# Reading a minibinder's interface with a bacterial FMN-binding domain-containing protein

The surface this binder covers is made of strands, neighboring loops and part of a helix, with charged and polar side chains lying among aromatic and aliphatic ones. It belongs to a bacterial FMN-binding domain-containing protein, and the sequence here may be a single domain of it.

Target sequence: MESRYQDGAYSADGWYGSLPSSIGVELTLEDDVITDVGVTTHATDPTSLDYQQRFADAVPEVVIGRPIDEVRVSELAGSSGTPDGFNDALDRIKNEASR

Starting minibinder, 92 residues: EPRLEGETEEERKERVRKRYKRKMESYQEPHAMIQAHIVKLAGKIKAIENSKEGKTKKGKKEIKKLRAQLKSARANLAHVEKSMREIAVKLS

Here is the predicted structure of the unmutated complex.
Amino acid sequence: MESRYQDGAYSADGWYGSLPSSIGVELTLEDDVITDVGVTTHATDPTSLDYQQRFADAVPEVVIGRPIDEVRVSELAGSSGTPDGFNDALDRIKNEASR
Amino acid sequence: EPRLEGETEEERKERVRKRYKRKMESYQEPHAMIQAHIVKLAGKIKAIENSKEGKTKKGKKEIKKLRAQLKSARANLAHVEKSMREIAVKLS
């Protein structure tokens, strides 16, 4: 029987905060598992950019190899806002990938 | 996007269209929020510029801060609108 999500490569922006702020998320799914992930920074101010870049550097280690339905990222690399954006992007990707 | 097992070409096209339609719809709220934020920032700048505060050192510093925020918000809007245009191409 087929997995819950279609295998493939997906991308979505993830939104957080009241402005709002965003990051880009790219990932691959295979049998509902995240097999690769990348985060693109969108911030232009130095402080926000630093938080987004540190998150981007840290997140692959904590999500690759995990079923996408089980991934919940909270505070990472000193940021609590960027993780919210990442989780928003995952929700959007799950909607896009749903069979 | 490849056809699923047992799927006709027409079924594949409809599935792909629905996927990108949902993706486009997901931009509606962020797009509106960014536009509203830009209007708000522009209004704050204009209000200070038209007041006595706008001639003070503190007022000029606040305007500079708001203009930086406005520049960032406009870059954000440009990214969103580019993304929406790319999705629209896939829907055509």

Every structure and every change in binding described here is predicted by computation, not measured.

At the start, the binder's first helix runs from target Q6, N95 and E96, past target D13 and W15, to the target loop carrying L19 and P20. Its second helix also meets target D13, W15 and P20, along with H42 and T44. Replacements are always in the binder, and each design is compared with the reference, the best design so far.

## Design 1

Does the K23Q variant bind the target more tightly than the starting reference does? No, it is predicted to bind far less tightly.

Binder K23, on the first helix, forms a salt bridge with target E96 and a hydrogen bond to the backbone of target S11. Glutamine is shorter and uncharged, so it probably cannot fill both roles, though the variant cannot be placed reliably on the target.

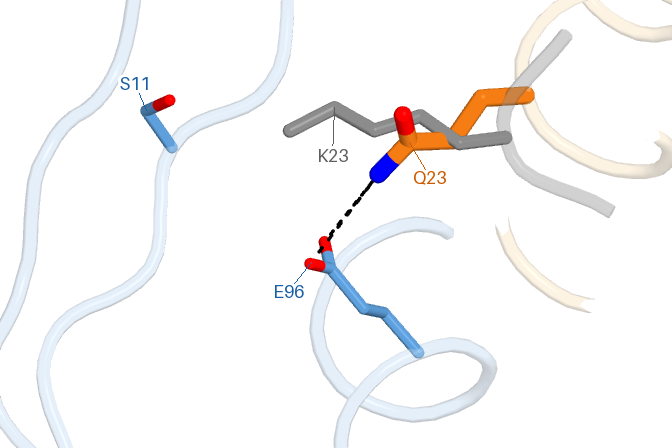
K23Q beside target S11 and E96, with the old side chain in gray, the new one in orange and target residues in blue. The close-ups each come from a single predicted structure, whose polar contacts are dashed; the discussion ignores those that don't recur across predictions.

## Design 2

What's the binding verdict on S26N+Y27W+N76F? Unfavorable: predicted binding is much weaker.

In the reference, binder S26 hydrogen-bonds through its backbone to target R92, binder Y27 bonds to target D13, and binder N76 bonds to the backbone of target P20. Larger side chains may crowd these polar contacts, but no dependable complex emerges to show which is responsible.

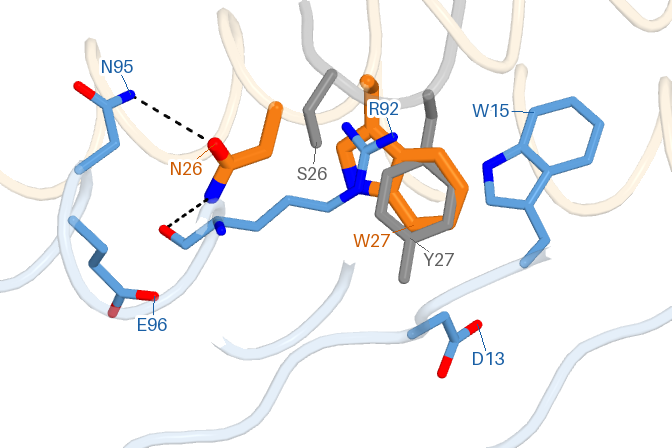
S26N and Y27W with target D13, W15, R92, N95 and E96.

## Design 3

Does R19N+P30L+V80F cost anything in binding? Yes, a large loss is predicted.

Asparagine cannot keep the salt bridge from binder R19 to target E96. Binder P30 and V80, which rest against target W15 from different helices, both become bulkier. Lost charge or crowding could be the cause, but the variant's position is too uncertain to tell.

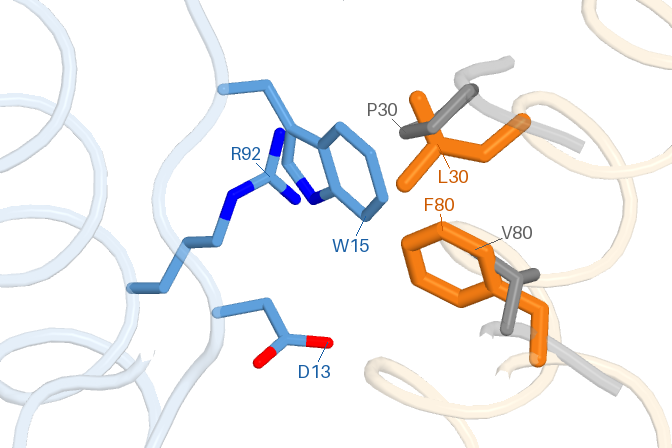
P30L and V80F, laid onto the earlier design's pose, with target D13, W15 and R92.

## Design 4

What happens to binding in the R15Q+R19K+P30Q variant? It is predicted to go down.

Along the first helix, binder R15 hydrogen-bonds to target Q6, binder R19 meets target Y10 and E96, and binder P30 touches target W15. Lysine preserves the charge at position 19, but without a trustworthy model of the new contacts, the loss cannot be traced to one replacement.

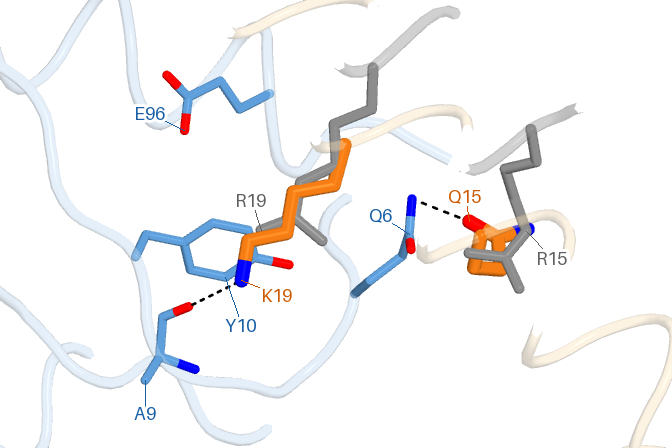
R19K and R15Q with target Q6, A9, Y10 and E96.

## Design 5

Does the S83I variant bind more tightly than the reference? No, it is predicted to bind about as tightly.

Serine and isoleucine both only graze target D13 from the second helix, which may be why the choice matters little. Binder R22 gains contacts with target N95 and S98 without evident benefit, and the replacement is not kept.

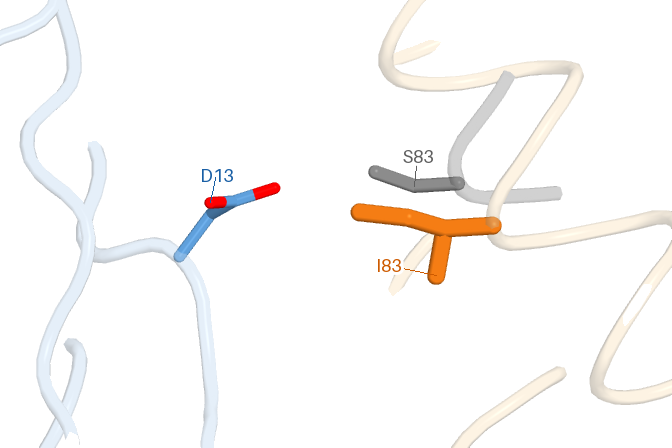
S83I beside target D13.

## Design 6

What's the verdict on P30G+M33D+I34L? Unfavorable: modelled binding is far weaker.

Binder P30 lies against target W15, and binder M33 and I34 against target P20. Glycine removes packing surface and aspartate brings charge to a nonpolar patch, while leucine changes only the shape. Any of these might contribute, and the variant has no clear placement.

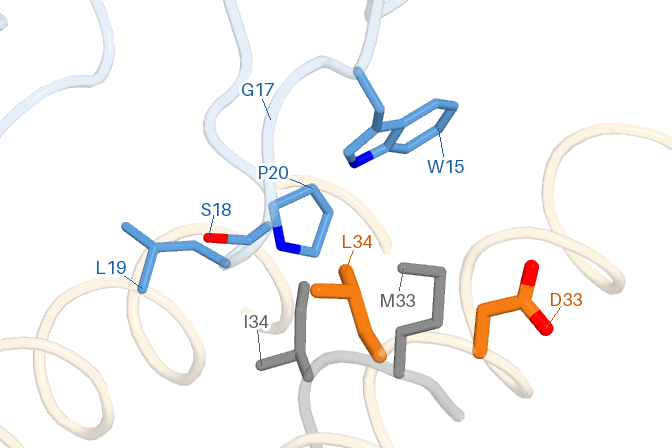
I34L and M33D with target W15 and the target stretch from G17 to P20.

## Design 7

Does H79R cost anything in binding? No, predicted binding holds about level.

Binder H79, on the second helix, hydrogen-bonds to target D13 and leans on target H42. Arginine makes a salt bridge with target D13 and hydrogen bonds to target S22 and H42. The site seems to accept either side chain, but the added bonds bring no clear gain, so H79 stays.

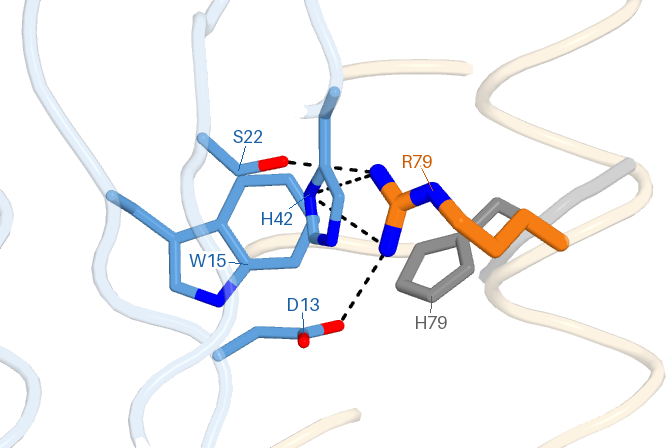
H79R among target D13, W15, S22 and H42.

## Design 8

What happens to binding with S26Q+Y27H+P30L? It is expected to fall sharply.

These first-helix positions face target R92, D13 and W15. Histidine may not reach target D13 as tyrosine does, and the other replacements add bulk. With no reliable bound structure, their effects cannot be separated.

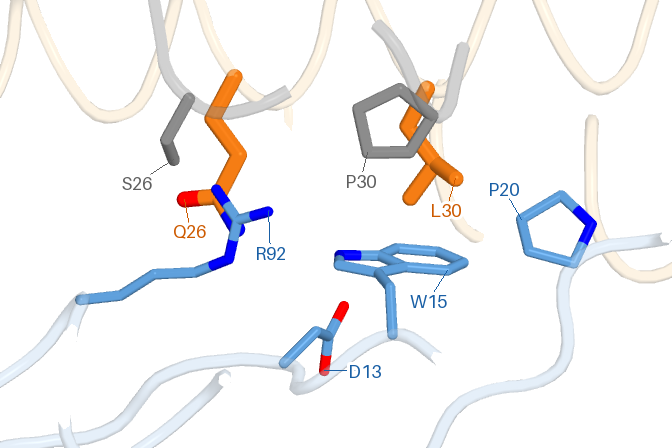
P30L and S26Q, laid onto the earlier design's pose, with target D13, W15, P20 and R92.

## Design 9

Does the N76F variant bind more tightly than the reference? No, less tightly, by prediction.

On the second helix, phenylalanine gives up asparagine's hydrogen bond to the backbone of target P20 and presses against target D13, W15, S22 and H42. Meanwhile, binder Y27 loses its packing on target D13 and W15, and binder S72 its bond to target T44. The ring appears to displace more useful contacts than it supplies.

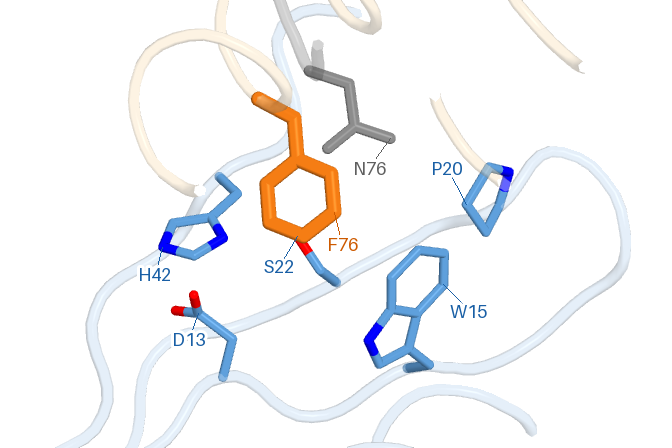
N76F with target D13, W15, P20, S22 and H42.

## Design 10

What's the binding verdict on P30Q alone? Favorable: predicted binding is stronger.

Proline simply rests on target W15, whereas glutamine also hydrogen-bonds to it and reaches target R92. Elsewhere, binder R19 gains a bond to the backbone of target A9, though binder Y27 loses packing and binder S26 loses its backbone bond. The gains seem to outweigh the losses, suggesting that design 4 suffers from its other replacements. P30Q is carried forward in the new reference.

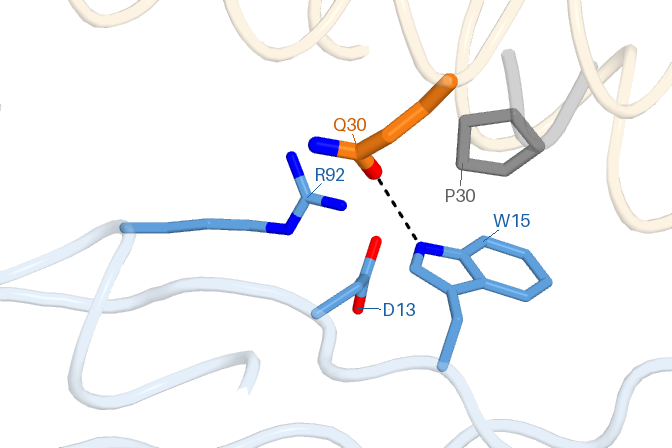
P30Q beside target D13, W15 and R92.

## Design 11

Does R22F+S26N+M33E cost any binding? Yes, the computed loss is large.

In this reference, binder R22 contacts target E96 and S98, binder S26 bonds to target R92, and binder M33 covers target W15 and P20. Removing a positive charge near target E96 and adding a negative one by nonpolar rings are both plausible causes, but the new interface is unresolved.

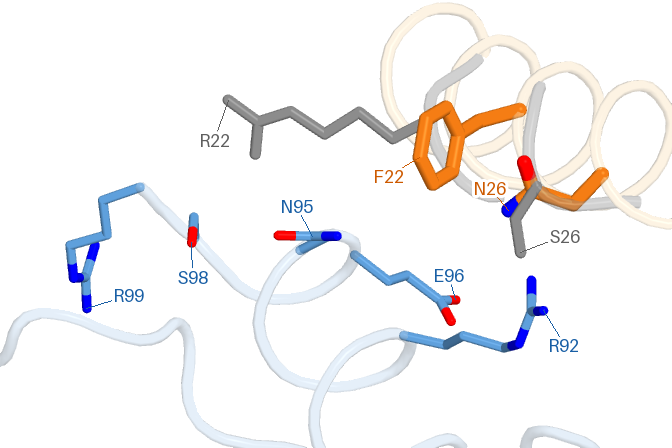
R22F and S26N with target R92, N95, E96, S98 and R99.

## Design 12

What happens to binding in the S26E variant? It is predicted to drop steeply.

Binder S26 hydrogen-bonds to target R92, so glutamate might look like a natural salt-bridge partner. Yet no convincing complex results. The site may need a small side chain, or nearby target E96 may repel the acid.

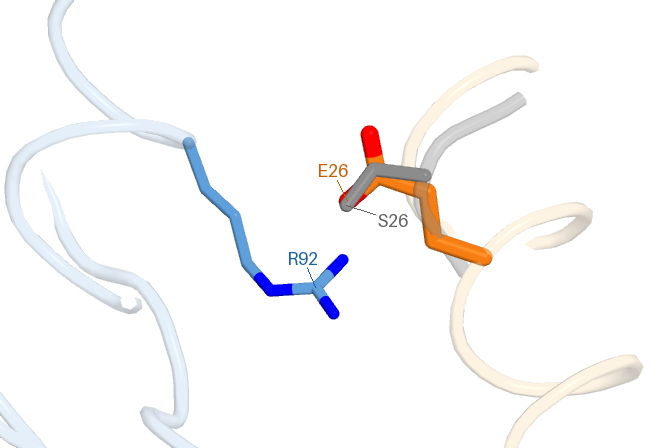
S26E beside target R92.

## Design 13

Does the H37T variant bind more tightly than the reference? Yes, it is predicted to.

Binder H37, on the first helix, bonds to the backbone of target L19 and lies against target L19 and P20. Threonine only brushes those residues in this model, so the contacts do not explain the gain. H37T joins P30Q in the reference.

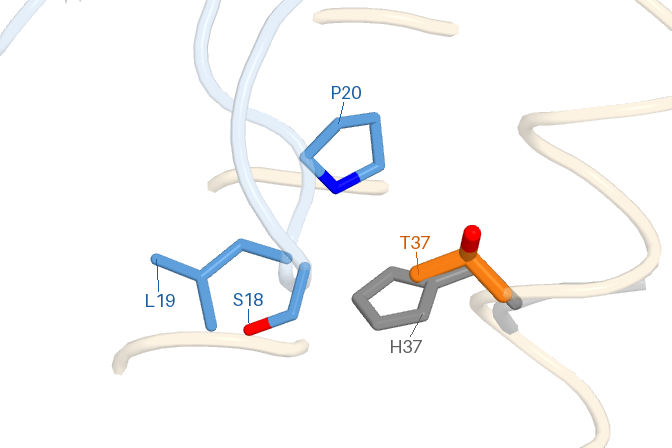
H37T with target S18, L19 and P20.

## Design 14

What's the verdict on Q30P+N76E+S83T? Favorable: predicted binding is far stronger.

The restored binder P30 sits on target W15 without glutamine's hydrogen bond. Where binder N76 merely touches target W15, E76 hydrogen-bonds to target W15 and S22, and binder T83 just grazes target D13. Binder S26 engages target R92 more fully and binder Y27 gains a bond to the backbone of target D13, although binder K23 and E29 lose salt bridges.

A carboxylate suits the indole NH and serine hydroxyl, making E76 a plausible contributor, but no design isolates it. All three replacements enter the reference.

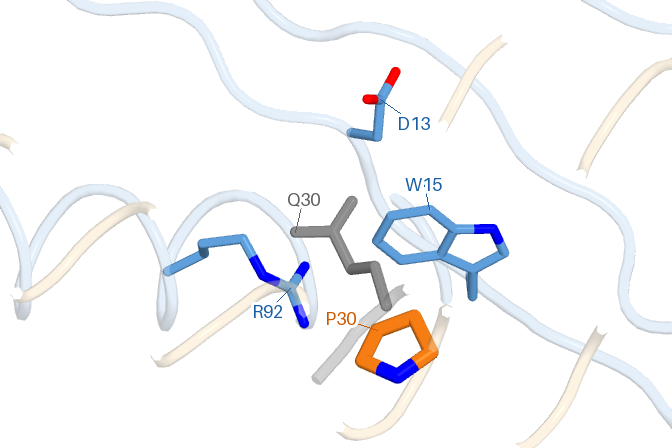
Q30P with target D13, W15 and R92.

## Design 15

Does T37W+E76L+T83K cost anything in binding? Yes, predicted binding suffers heavily.

Leucine touches target W15 and S22 but cannot make glutamate's hydrogen bonds. In this reference, binder T37 bonds to the backbone of target L19, and tryptophan keeps only the packing. Binder K83 remains marginal, while binder Y27 loses contacts. The lost hydrogen bonds may explain the drop, though no replacement can be singled out.

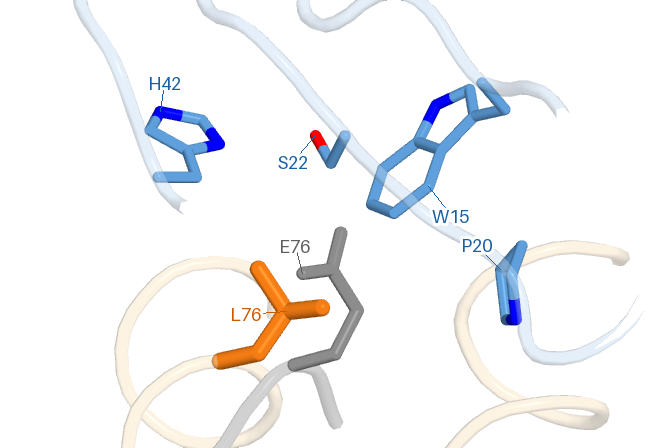
E76L with target W15, P20, S22 and H42.

## Design 16

What happens to binding with R22H? It is expected to go down.

From the first helix, binder R22 lies along target N95 and E96 and bonds to the backbone of target S98. Histidine makes no lasting contact, probably because it is shorter and mostly uncharged. Binder K23 regains its salt bridge with target E96, but binder R19 and S26 lose hydrogen bonds.

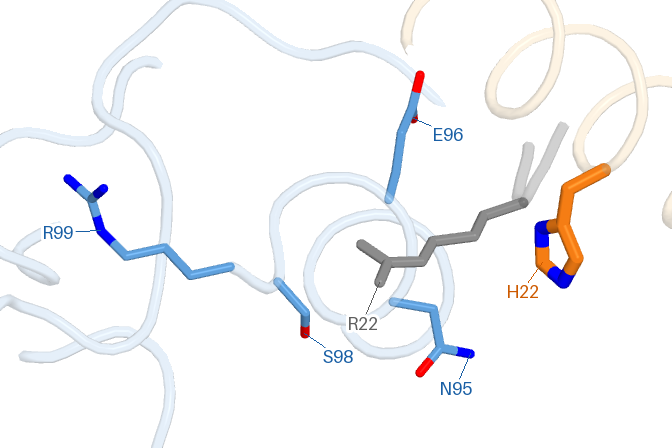
R22H with target N95, E96, S98 and R99.

## Design 17

Does the R19K+K23M+S26N variant bind more tightly than the reference? No, it is modelled as binding less tightly.

Binder K19 keeps its contacts with target A9 and Y10 but lacks arginine's salt bridge to target E96. Binder M23 still touches target E96 but cannot keep the bond to target S11. Binder N26 bonds to target R92 and E96, which apparently does not compensate, and binder Y27 and V80 also lose contacts.

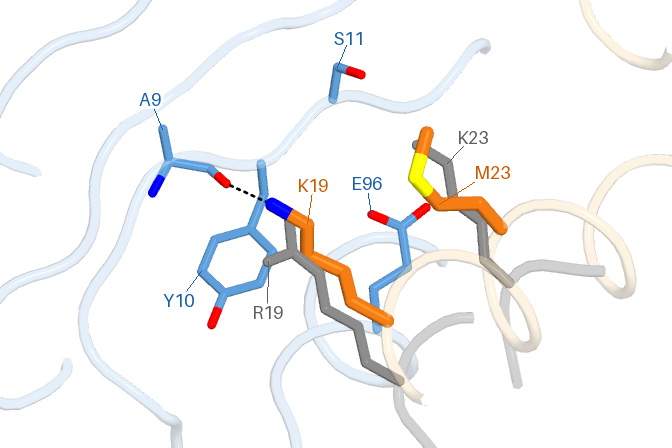
R19K and K23M with target A9, Y10, S11 and E96.

## Design 18

What's the binding verdict on R22E? Unfavorable: predicted binding is weaker.

Like histidine, glutamate loses arginine's hold on target N95, E96 and S98, and binder R19 also lets go of target A9 and Y10. Repulsion from target E96 may contribute, but the loss with histidine suggests that arginine's reach and bonding are what is missed.

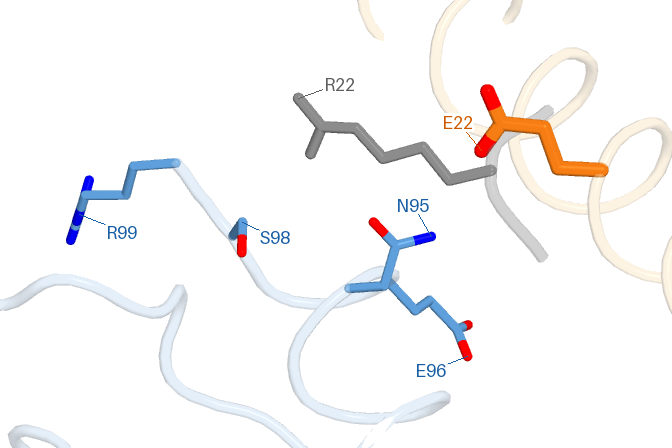
R22E with target N95, E96, S98 and R99.

## The resulting binder

The best design overall is design 14, predicted to bind far better than the start, with a confidently modelled interface. It carries H37T+N76E+S83T, and position 30 is proline again.

Final sequence: EPRLEGETEEERKERVRKRYKRKMESYQEPHAMIQATIVKLAGKIKAIENSKEGKTKKGKKEIKKLRAQLKSARAELAHVEKTMREIAVKLS

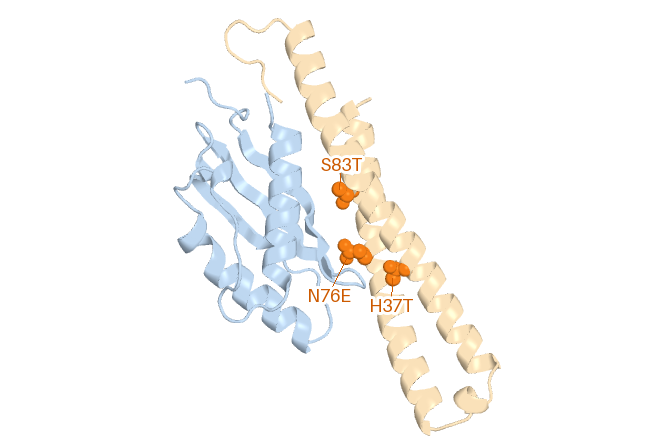
The whole final complex, with the target in pale blue, the binder in pale orange and the side chains that differ from the start as orange spheres.

## What this target wants

Around target E96, the predictions favor long, positive binder side chains that also bond to the target's backbone: R19, R22 and K23. Single replacements support this at positions 22 and 23, while position 19 changes only in combinations. Beside target R92, they favor a small serine at binder position 26.

Around target D13 and W15, the favored binder has Y27 for bonding and packing, compact P30 and V80, histidine or arginine at 79, and a hydrogen-bond acceptor at 76. Glutamine at 30 helps in the starting background, but the strongest predicted binding comes with P30, E76 and T83 together, with position 83 itself at the fringe. At the target's L19 and P20 loop, binder I34 supplies nonpolar packing, and threonine is favored over histidine at 37.

The predictions argue against removing positive charge near target E96, placing glutamate at binder position 26, or putting a hydrophobic side chain at 76. Extra contacts at one position are not enough, so each replacement is best judged together with what its neighbors gain or lose.